# Designing a minibinder against LptC

The target is the LPS export ABC transporter periplasmic protein LptC from Chitinophagaceae.

Target sequence: MKLFAAILISYILCACGEKVNTQNQLQPSPDSTQFYPTASFFENQMAIIPTMKKNIVVFHTKGEKKDSAVLTTTAFKELVKEFIVKDITDVATKKHYRETIFQDAATNSYTLSYAAVDTTVTVKGMEILLDEQSNLVKRIFIRTVYRRGNTSIMEQHNWNTSKGFQIIRSLTNEQGYTTNELTEVRWEE

Starting binder: NDIDDMLEEAVEPVVAYLKRSRGLDDDFDFDLDEPDPDAPPGVAVLENDDYKLIAKLEGDTFYIAIFDKDDLKNPVLLMRHDFSDDN

A model of the two together, with the target as the first chain:
Amino acid sequence: MKLFAAILISYILCACGEKVNTQNQLQPSPDSTQFYPTASFFENQMAIIPTMKKNIVVFHTKGEKKDSAVLTTTAFKELVKEFIVKDITDVATKKHYRETIFQDAATNSYTLSYAAVDTTVTVKGMEILLDEQSNLVKRIFIRTVYRRGNTSIMEQHNWNTSKGFQIIRSLTNEQGYTTNELTEVRWEE
Amino acid sequence: NDIDDMLEEAVEPVVAYLKRSRGLDDDFDFDLDEPDPDAPPGVAVLENDDYKLIAKLEGDTFYIAIFDKDDLKNPVLLMRHDFSDDN
């Protein structure tokens, strides 16, 4: 494989008259072969966010019904636990996922993308957006699919480190009717 | 062959990523059936109206670079896709 690629890269460079340095720019990140430890990230966030001098407000939407409230620290932490339990780094769990890493020059970011390779796991996908310079987590997106009795449930757990998070649930019954529920938590004013 | 199947699998997340990050239409895609016939062996070159995609398999890892057609020297997106799933 490498011998064929090296020969043909030379021909491309000669033919175009422009330097194409795809080999150097395709080099993988040297840092990690392990999956990103989302449980540890969320545990840290769960500890830090309530110490900020900001109200934590929840908004619930179910159908046309909407309400809001200031969350207690205990209620906030119970919602964050939904993110913590979706960690996929355990060896027995990790094998069900394929990792794809993007380095995006337009947004100065890394994206770690995990996709389920079989139907045995409830977490079907996870994406983690990191700032390229600081490696701080900007956003996490987690998609889960499971059944409860005859009801099919699809969830999205979307985290924005600076602003809050949302939990979207779509419940589809056996007749194919779908209801949607949104929980949105904000700590940025 | 196996390499063509691996390319198809690796391109799928690239397309999904570009749609989300660049706000592209749902029908945005690369045509995997019409790769550049002048591409070097061991390298796949795909193109659509917006981008040029260059892919190379090394071991169990596909490396993909995406270029804006106006700048073929500086990729806008680099991607690594591992096919190894050992414990």
């Amino acid at each position: 494989m490498k011998l064929f690629a090296a020969i043909l890269i030379s021909y491309i460079l000669c033919a175009c008259g422009e330097k194409v340095n795809t080999q150097n720019q395709l080099q993988p990140s040297p840092d990690s072969t392990q999956f990103y430890p989302t449980a540890s990230f969320f545990e840290n966030q769960m500890a830090i966010i309530p110490t900020m001098k900001k109200n934590i407000v929840v908004f619930h939407t179910k159908g046309e019904k909407k309400d809001s409230a200031v969350l207690t620290t205990t209620a906030f932490k119970e919602l964050v636990k939904e993110f913590i339990v979706k960690d996929i780094t355990d060896v027995a769990t990790k094998k069900h996922y394929r990792e794809t890493i993007f380095q995006d020059a337009a947004t100065n970011s890394y994206t770690l993308s995990y996709a389920a390779v079989d139907t045995t796991v409830t977490v079907k996908g996870m994406e983690i957006l990191l700032d390229e310079q600081s490696n701080l987590v900007k956003r996490i997106f987690i998609r889960t699919v499971y059944r409860r009795g005859n009801t099919s449930i699809m969830e999205q757990h979307n985290w924005n480190t600076s602003k809050g998070f949302q939990i979207i649930r779509s419940l589809t019954n056996e007749q194919g009717y779908t209801t949607n529920e949104l929980t949105e938590v904000r700590w940025e004013e | 062959n196996d390499i063509d199947d691996m390319l198809e699998e690796a391109v799928e997340p690239v397309v999904a990523y570009l749609k989300r990050s660049r706000g592209l239409d749902d029908d945005f895609d690369f045509d995997l059936d019409e790769p550049d016939p002048d591409a070097p062996p061991g390298v796949a070159v795909l193109e659509n109206d917006d981008y040029k995609l260059i892919a190379k398999l090394e071991g169990d890892t596909f490396y993909i670079a995406i270029f804006d057609k106006d700048d073929l020297k500086n990729p806008v997106l680099l991607m690594r896709h591992d096919f190894s799933d050992d414990n």

None of these binders has been made or tested, so all structures and outcomes are predictions.

## Trial 1: P75N/L78V

What follows from asparagine at binder loop position 75 and valine in strand 4? Predicted binding is weaker. Val78 keeps the backbone hydrogen bond to target Gln103 but loses leucine's packing against it, while Asn75 only grazes the target. The shorter side chain may contribute, though the binder also shifts.

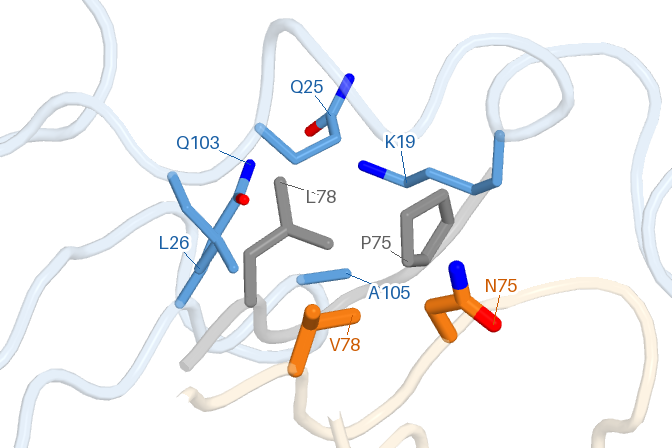
L78V and P75N near target Gln103 and Ala105, with old side chains gray, new ones orange and target residues blue. Each close-up shows one of several predicted models, with close polar atoms joined by dashes; a bond that most other predictions lack is treated as absent in the text.

## Trial 2: V14W/R80M

How does the binder fare with tryptophan in helix 1 and methionine in strand 4? Computed binding drops sharply, leaving no reliable placement. In the parent, the best design so far, Val14 skims target Phe102 and Arg80 pairs with the backbone of target Ile101. Tryptophan's bulk or the lost charge could be responsible.

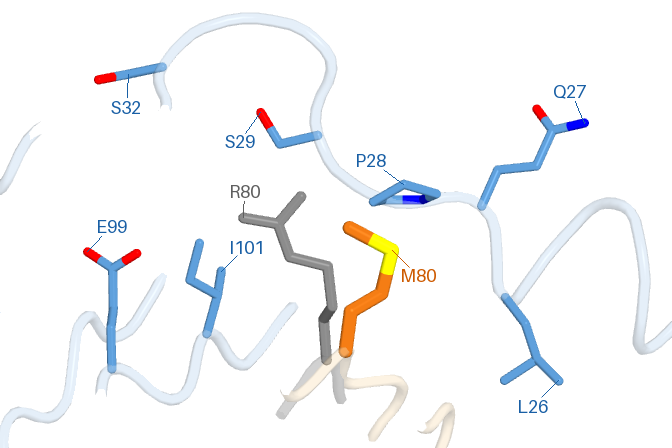
R80M overlaid on the parent's pose, near target Glu99 and Ile101.

## Trial 3: K73D/S84P

What do aspartate and proline do in the binder's loops? Predicted binding is stronger, and this design becomes the parent. Pro84 rests against target Arg98, where serine made no lasting contact. Asp73 gives up lysine's faint contact with target Glu18 and Lys19. The new packing plausibly helps, although the pose moves too.

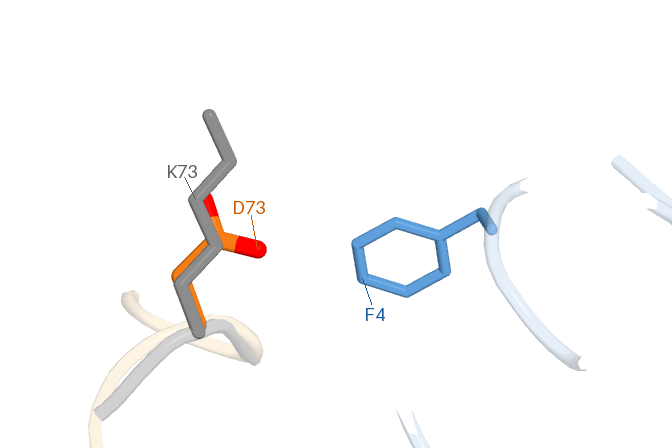
K73D near target Phe4, with the old binder overlaid on the new pose.

## Trial 4: K56V/V76E

What if binder strand 2 takes valine and strand 4 glutamate? The variant is far inferior by the score, and its position is uncertain. The parent's Lys56 leans on target Leu13, and its Val76 bonds to the backbone of target Ala105. Glutamate might be repelled by nearby target Asp104.

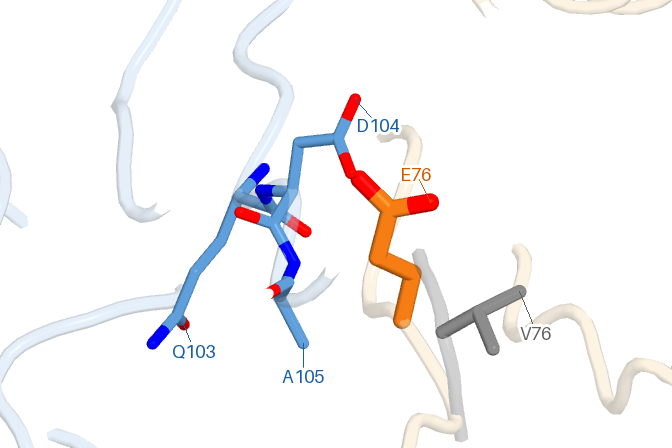
V76E overlaid on the parent's pose, beside target Gln103, Asp104 and Ala105.

## Trial 5: R22H/Y63I

Where do histidine in helix 1 and isoleucine in strand 3 lead? Predicted binding is much weaker, with no trustworthy pose. The parent's Arg22 forms a salt bridge with target Asp104, and its Tyr63 lies against target Cys16 and Leu26. Histidine, shorter and mostly neutral, probably cannot sustain that bridge.

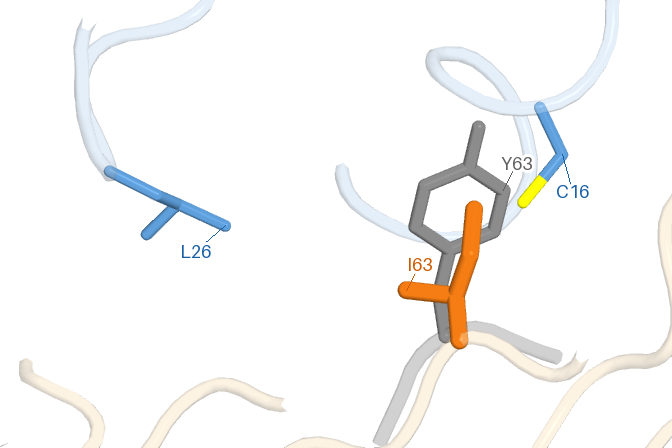
Y63I beside target Cys16 and Leu26.

## Trial 6: K52N/K56L

What happens when two lysines in binder strand 2 become neutral? Computed binding goes down. Asn52 loses a glancing contact with target Leu8, Leu56 still meets target Leu13, and binder Val43 gains packing against target Ile9. These contacts do not explain the decline.

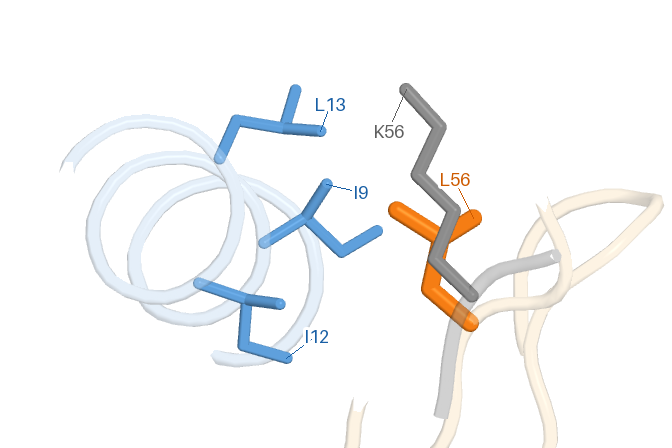
K56L beside target Ile9, Ile12 and Leu13.

## Trial 7: P13L/S21D

How does helix 1 respond to leucine and aspartate? Predicted binding becomes far weaker. Leu13 lacks proline's packing against target Thr100, Asp21 lacks serine's light contact with target Asp104, and binder Tyr17 leaves target Thr111. Repulsion between the aspartates may drive the accompanying shift.

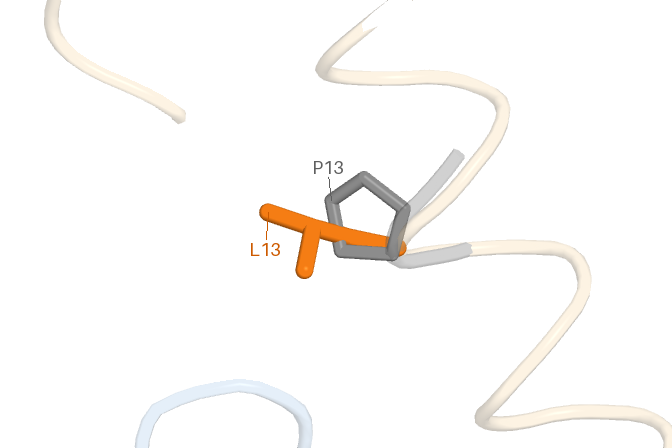
P13L, with the old binder overlaid on the new pose.

## Trial 8: R20Q/R22Y

What comes of trading two helix 1 arginines for glutamine and tyrosine? Computed binding falls steeply, and no dependable complex emerges. The parent has salt bridges from its Arg20 to target Glu127 and from its Arg22 to target Asp104. Neutral side chains cannot form these, which likely accounts for the loss.

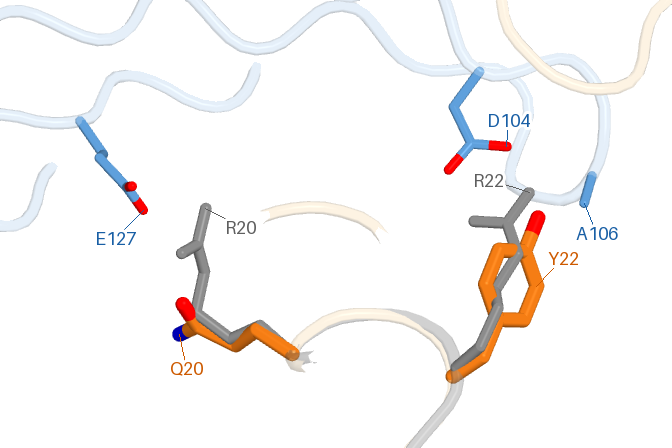
R20Q and R22Y overlaid on the parent's pose, near target Asp104 and Glu127.

## Trial 9: I54A/L77R

And with alanine in strand 2 and arginine in strand 4? By the score this design is greatly inferior, and its docking is unresolved. In the parent, Ile54 nestles against target Leu8 and Ile12, and Leu77 against target Phe102 and Asp104. Shrinking one hydrophobic side chain and charging the other could spoil both patches.

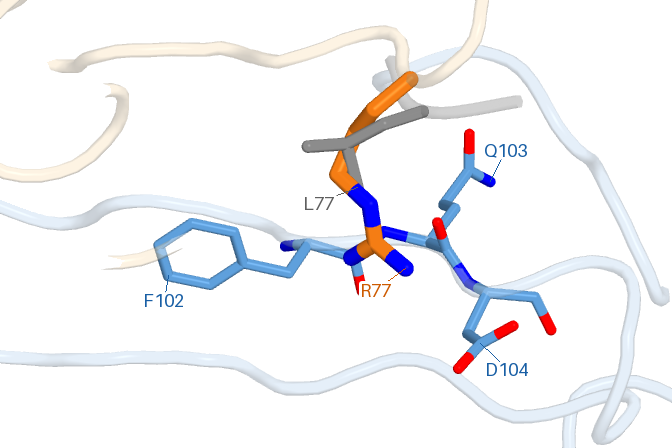
L77R beside target Phe102, Gln103 and Asp104.

## Trial 10: H81Q/F83Y

What do glutamine in strand 4 and tyrosine in the following loop bring? Computed binding goes up, and both replacements carry forward. Gln81 retains histidine's hydrogen bond to target Thr100 and packs there instead of against target Arg98. Binder Tyr83 now lies against that arginine, where phenylalanine had no stable contact. Aromatic rings suit arginine's flat charged group, but either replacement could supply the gain.

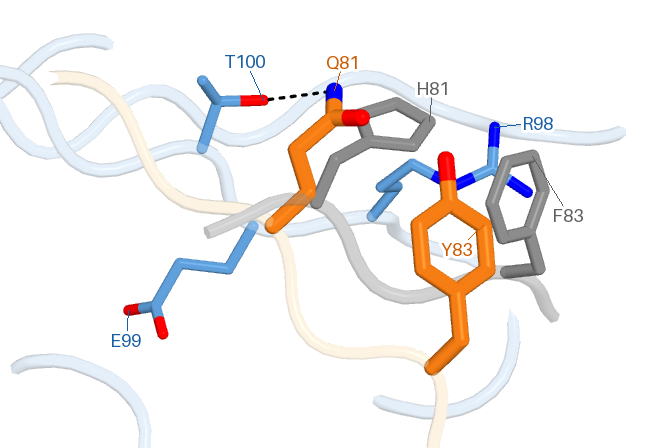
H81Q and F83Y beside target Arg98, Glu99 and Thr100.

## Trial 11: I64R/L78N

How do arginine in strand 3 and asparagine in strand 4 compare with the new parent? They give much weaker predicted binding and no convincing pose. The parent's Leu78 contacts target Tyr11 and the backbone of target Gln103. Its Ile64 has no persistent target contact, so arginine there might disturb the binder's own fold.

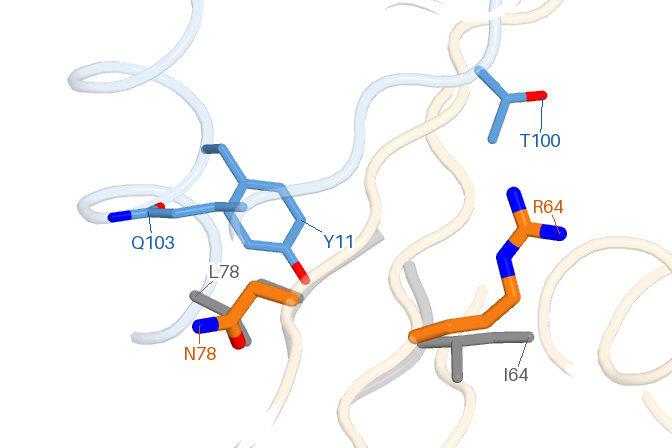
L78N and I64R overlaid on the parent's pose, with target Tyr11, Thr100 and Gln103.

## Trial 12: Y17E/M79A

What is the effect of glutamate in helix 1 with alanine in strand 4? Computed binding plunges, and the binder cannot be placed reliably. The parent's Tyr17 covers target Phe102, Asp104 and Thr111, hydrogen bonding to the aspartate, while its Met79 meets target Thr100 and Phe102. The pair probably strips packing from that phenylalanine and brings negative charges together.

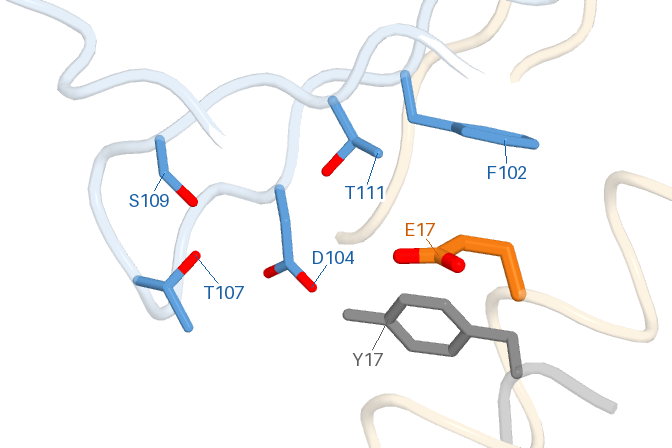
Y17E near target Phe102, Asp104 and Thr111.

## Trial 13: R22K/R80Y

What if helix 1 takes lysine and strand 4 tyrosine? The result is far inferior by the score. Lys22 loses the salt bridge to target Asp104 and merely brushes target Ala106, and binder Tyr17 slips off target Thr111. Binder Tyr80 preserves the backbone bond and packing with target Ile101, so suspicion falls on position 22, where positive charge alone may be insufficient.

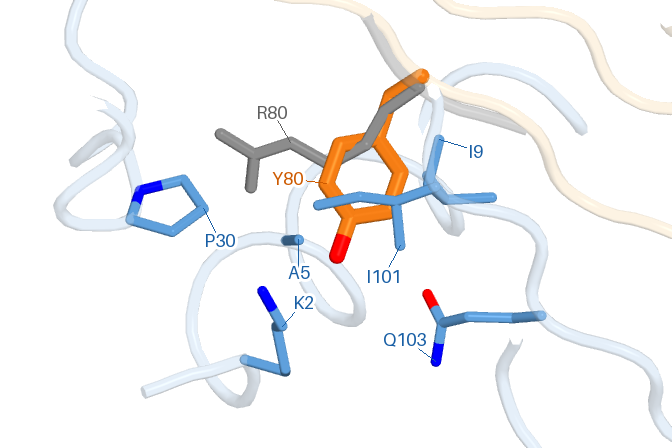
R80Y near target Ile101 and Gln103, with the old binder overlaid on the new pose.

## Trial 14: E58K/Q81H

How does lysine in strand 2 combine with histidine's return to strand 4? Predicted binding weakens. Binder position 58 has no steady target contact either way. Binder His81 keeps the hydrogen bond to target Thr100 but moves its packing to target Arg98. This again suggests a preference for glutamine, without isolating it.

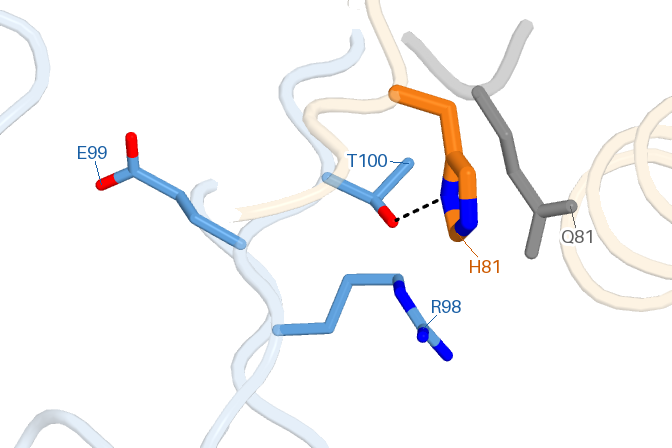
Q81H beside target Arg98, Glu99 and Thr100.

## Trial 15: P13A/L77I

What about alanine in helix 1 and isoleucine in strand 4? Computed binding is about unchanged. Ala13, like proline, skims target Phe102. Binder Ile77 keeps contact with target Asp104 but leaves the phenylalanine, which binder Val14 picks up. Binder Asp82 also gains a backbone bond to target Glu99, so gains may offset losses. The parent stays.

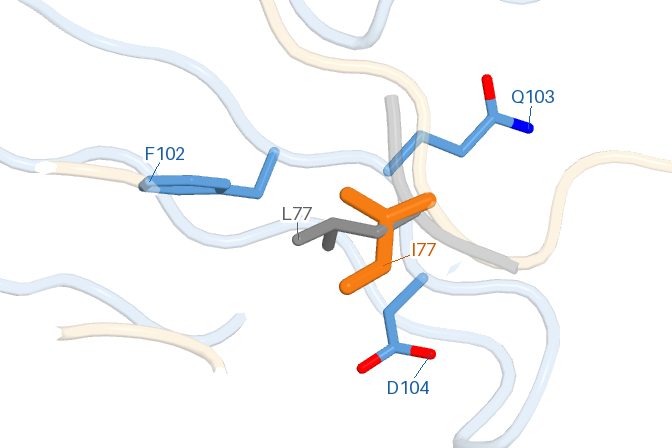
L77I near target Phe102 and Asp104, with the old binder overlaid on the new pose.

## Trial 16: E58Y/L78Y

How do tyrosines fare in strands 2 and 4? Predicted binding is much weaker. Binder Tyr58 finds no regular target partner. Binder Tyr78 keeps the backbone bond to target Gln103 and packs there instead of against target Tyr11. The pose shifts, but the contacts hardly explain so large a loss.

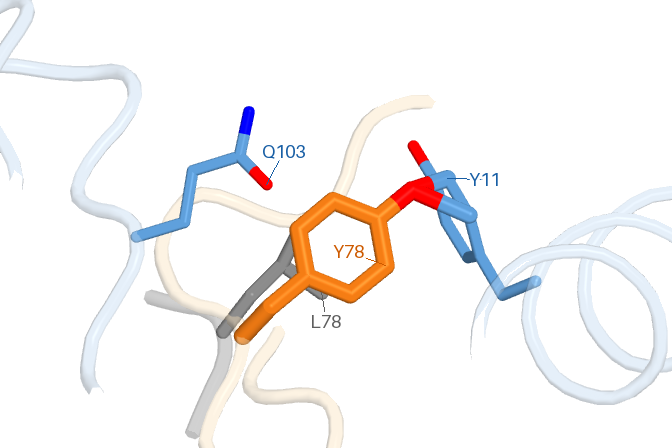
L78Y beside target Tyr11 and Gln103.

## Trial 17: P13K/L78M

What results from lysine in helix 1 and methionine in strand 4? Computed binding stays roughly level, and the parent is retained. Lys13 makes only glancing contacts around target Phe102. Binder Met78 bonds and packs with target Gln103 as tyrosine does, and binder Lys56 gains packing against target Leu13. A flexible chain may fit position 78 more easily than a ring.

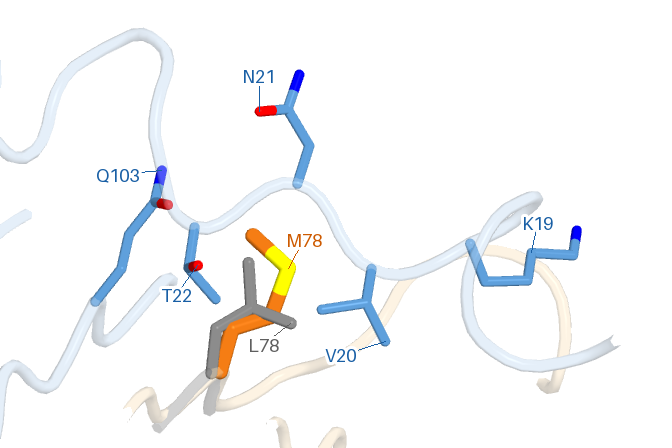
L78M near target Gln103, with the old binder overlaid on the new pose.

## Trial 18: P13L/D82T

What happens with leucine in helix 1 and threonine in strand 4? The design is superior by the score, and both replacements are kept. Binder Asp82 sits near the like charge of target Glu99, whereas neutral Thr82 bonds to that residue's backbone. As the pose shifts, binder Pro84 gains packing against target Lys95, Tyr97 and Arg98, though binder Tyr17 leaves target Thr111.

Leu13 only brushes the target, so relief of repulsion is the likelier cause. Its presence here also hints that S21D is the greater problem in trial 7.

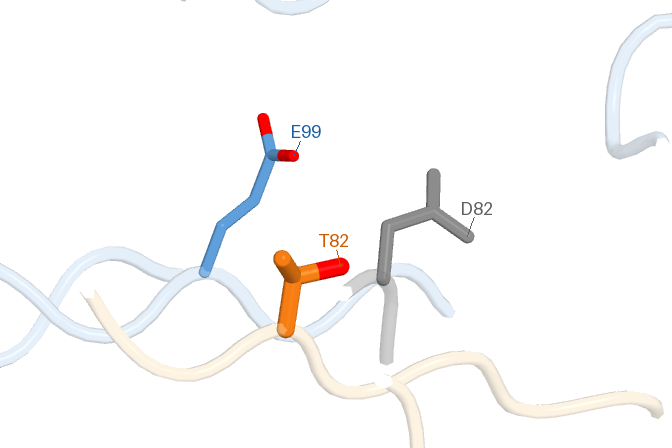
D82T beside target Glu99.

## The design with P13L/K73D/H81Q/D82T/F83Y/S84P

The best design combines the replacements of trials 3, 10 and 18. Its predicted binding is far stronger than the starting binder's, and its interface is modelled with confidence.

Final binder: NDIDDMLEEAVELVVAYLKRSRGLDDDFDFDLDEPDPDAPPGVAVLENDDYKLIAKLEGDTFYIAIFDKDDLDNPVLLMRQTYPDDN

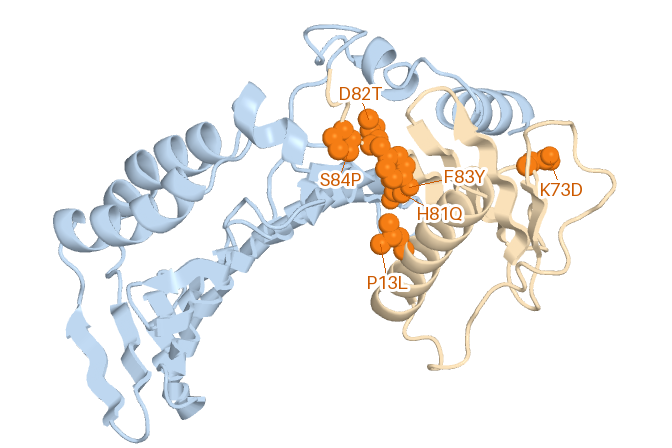
The final complex, with the target pale blue, the binder pale orange and side chains that differ from the start as orange spheres.

## What this target wants from a binder

The predictions favor a strand that pairs with the target's backbone: binder Val76, Leu78, Arg80 and Thr82 bond to target Ala105, Gln103, Ile101 and Glu99, respectively. Around target Phe102 they favor aromatic or hydrophobic side chains, supplied by binder Tyr17, Leu77 and Met79. Arginines at binder positions 20 and 22 complement target Glu127 and Asp104. At the strand's end, neutral Gln81 and Thr82 followed by the rings of Tyr83 and Pro84 suit the surface around target Arg98.

The predictions disfavor replacing Arg22, even with lysine, placing acidic side chains near target Asp104 or Glu99, and trading hydrophobic strand residues for small or polar ones. Binder position 13 appears permissive, while position 78 fares best with leucine or methionine. Because every trial pairs two replacements, each of these preferences remains an inference.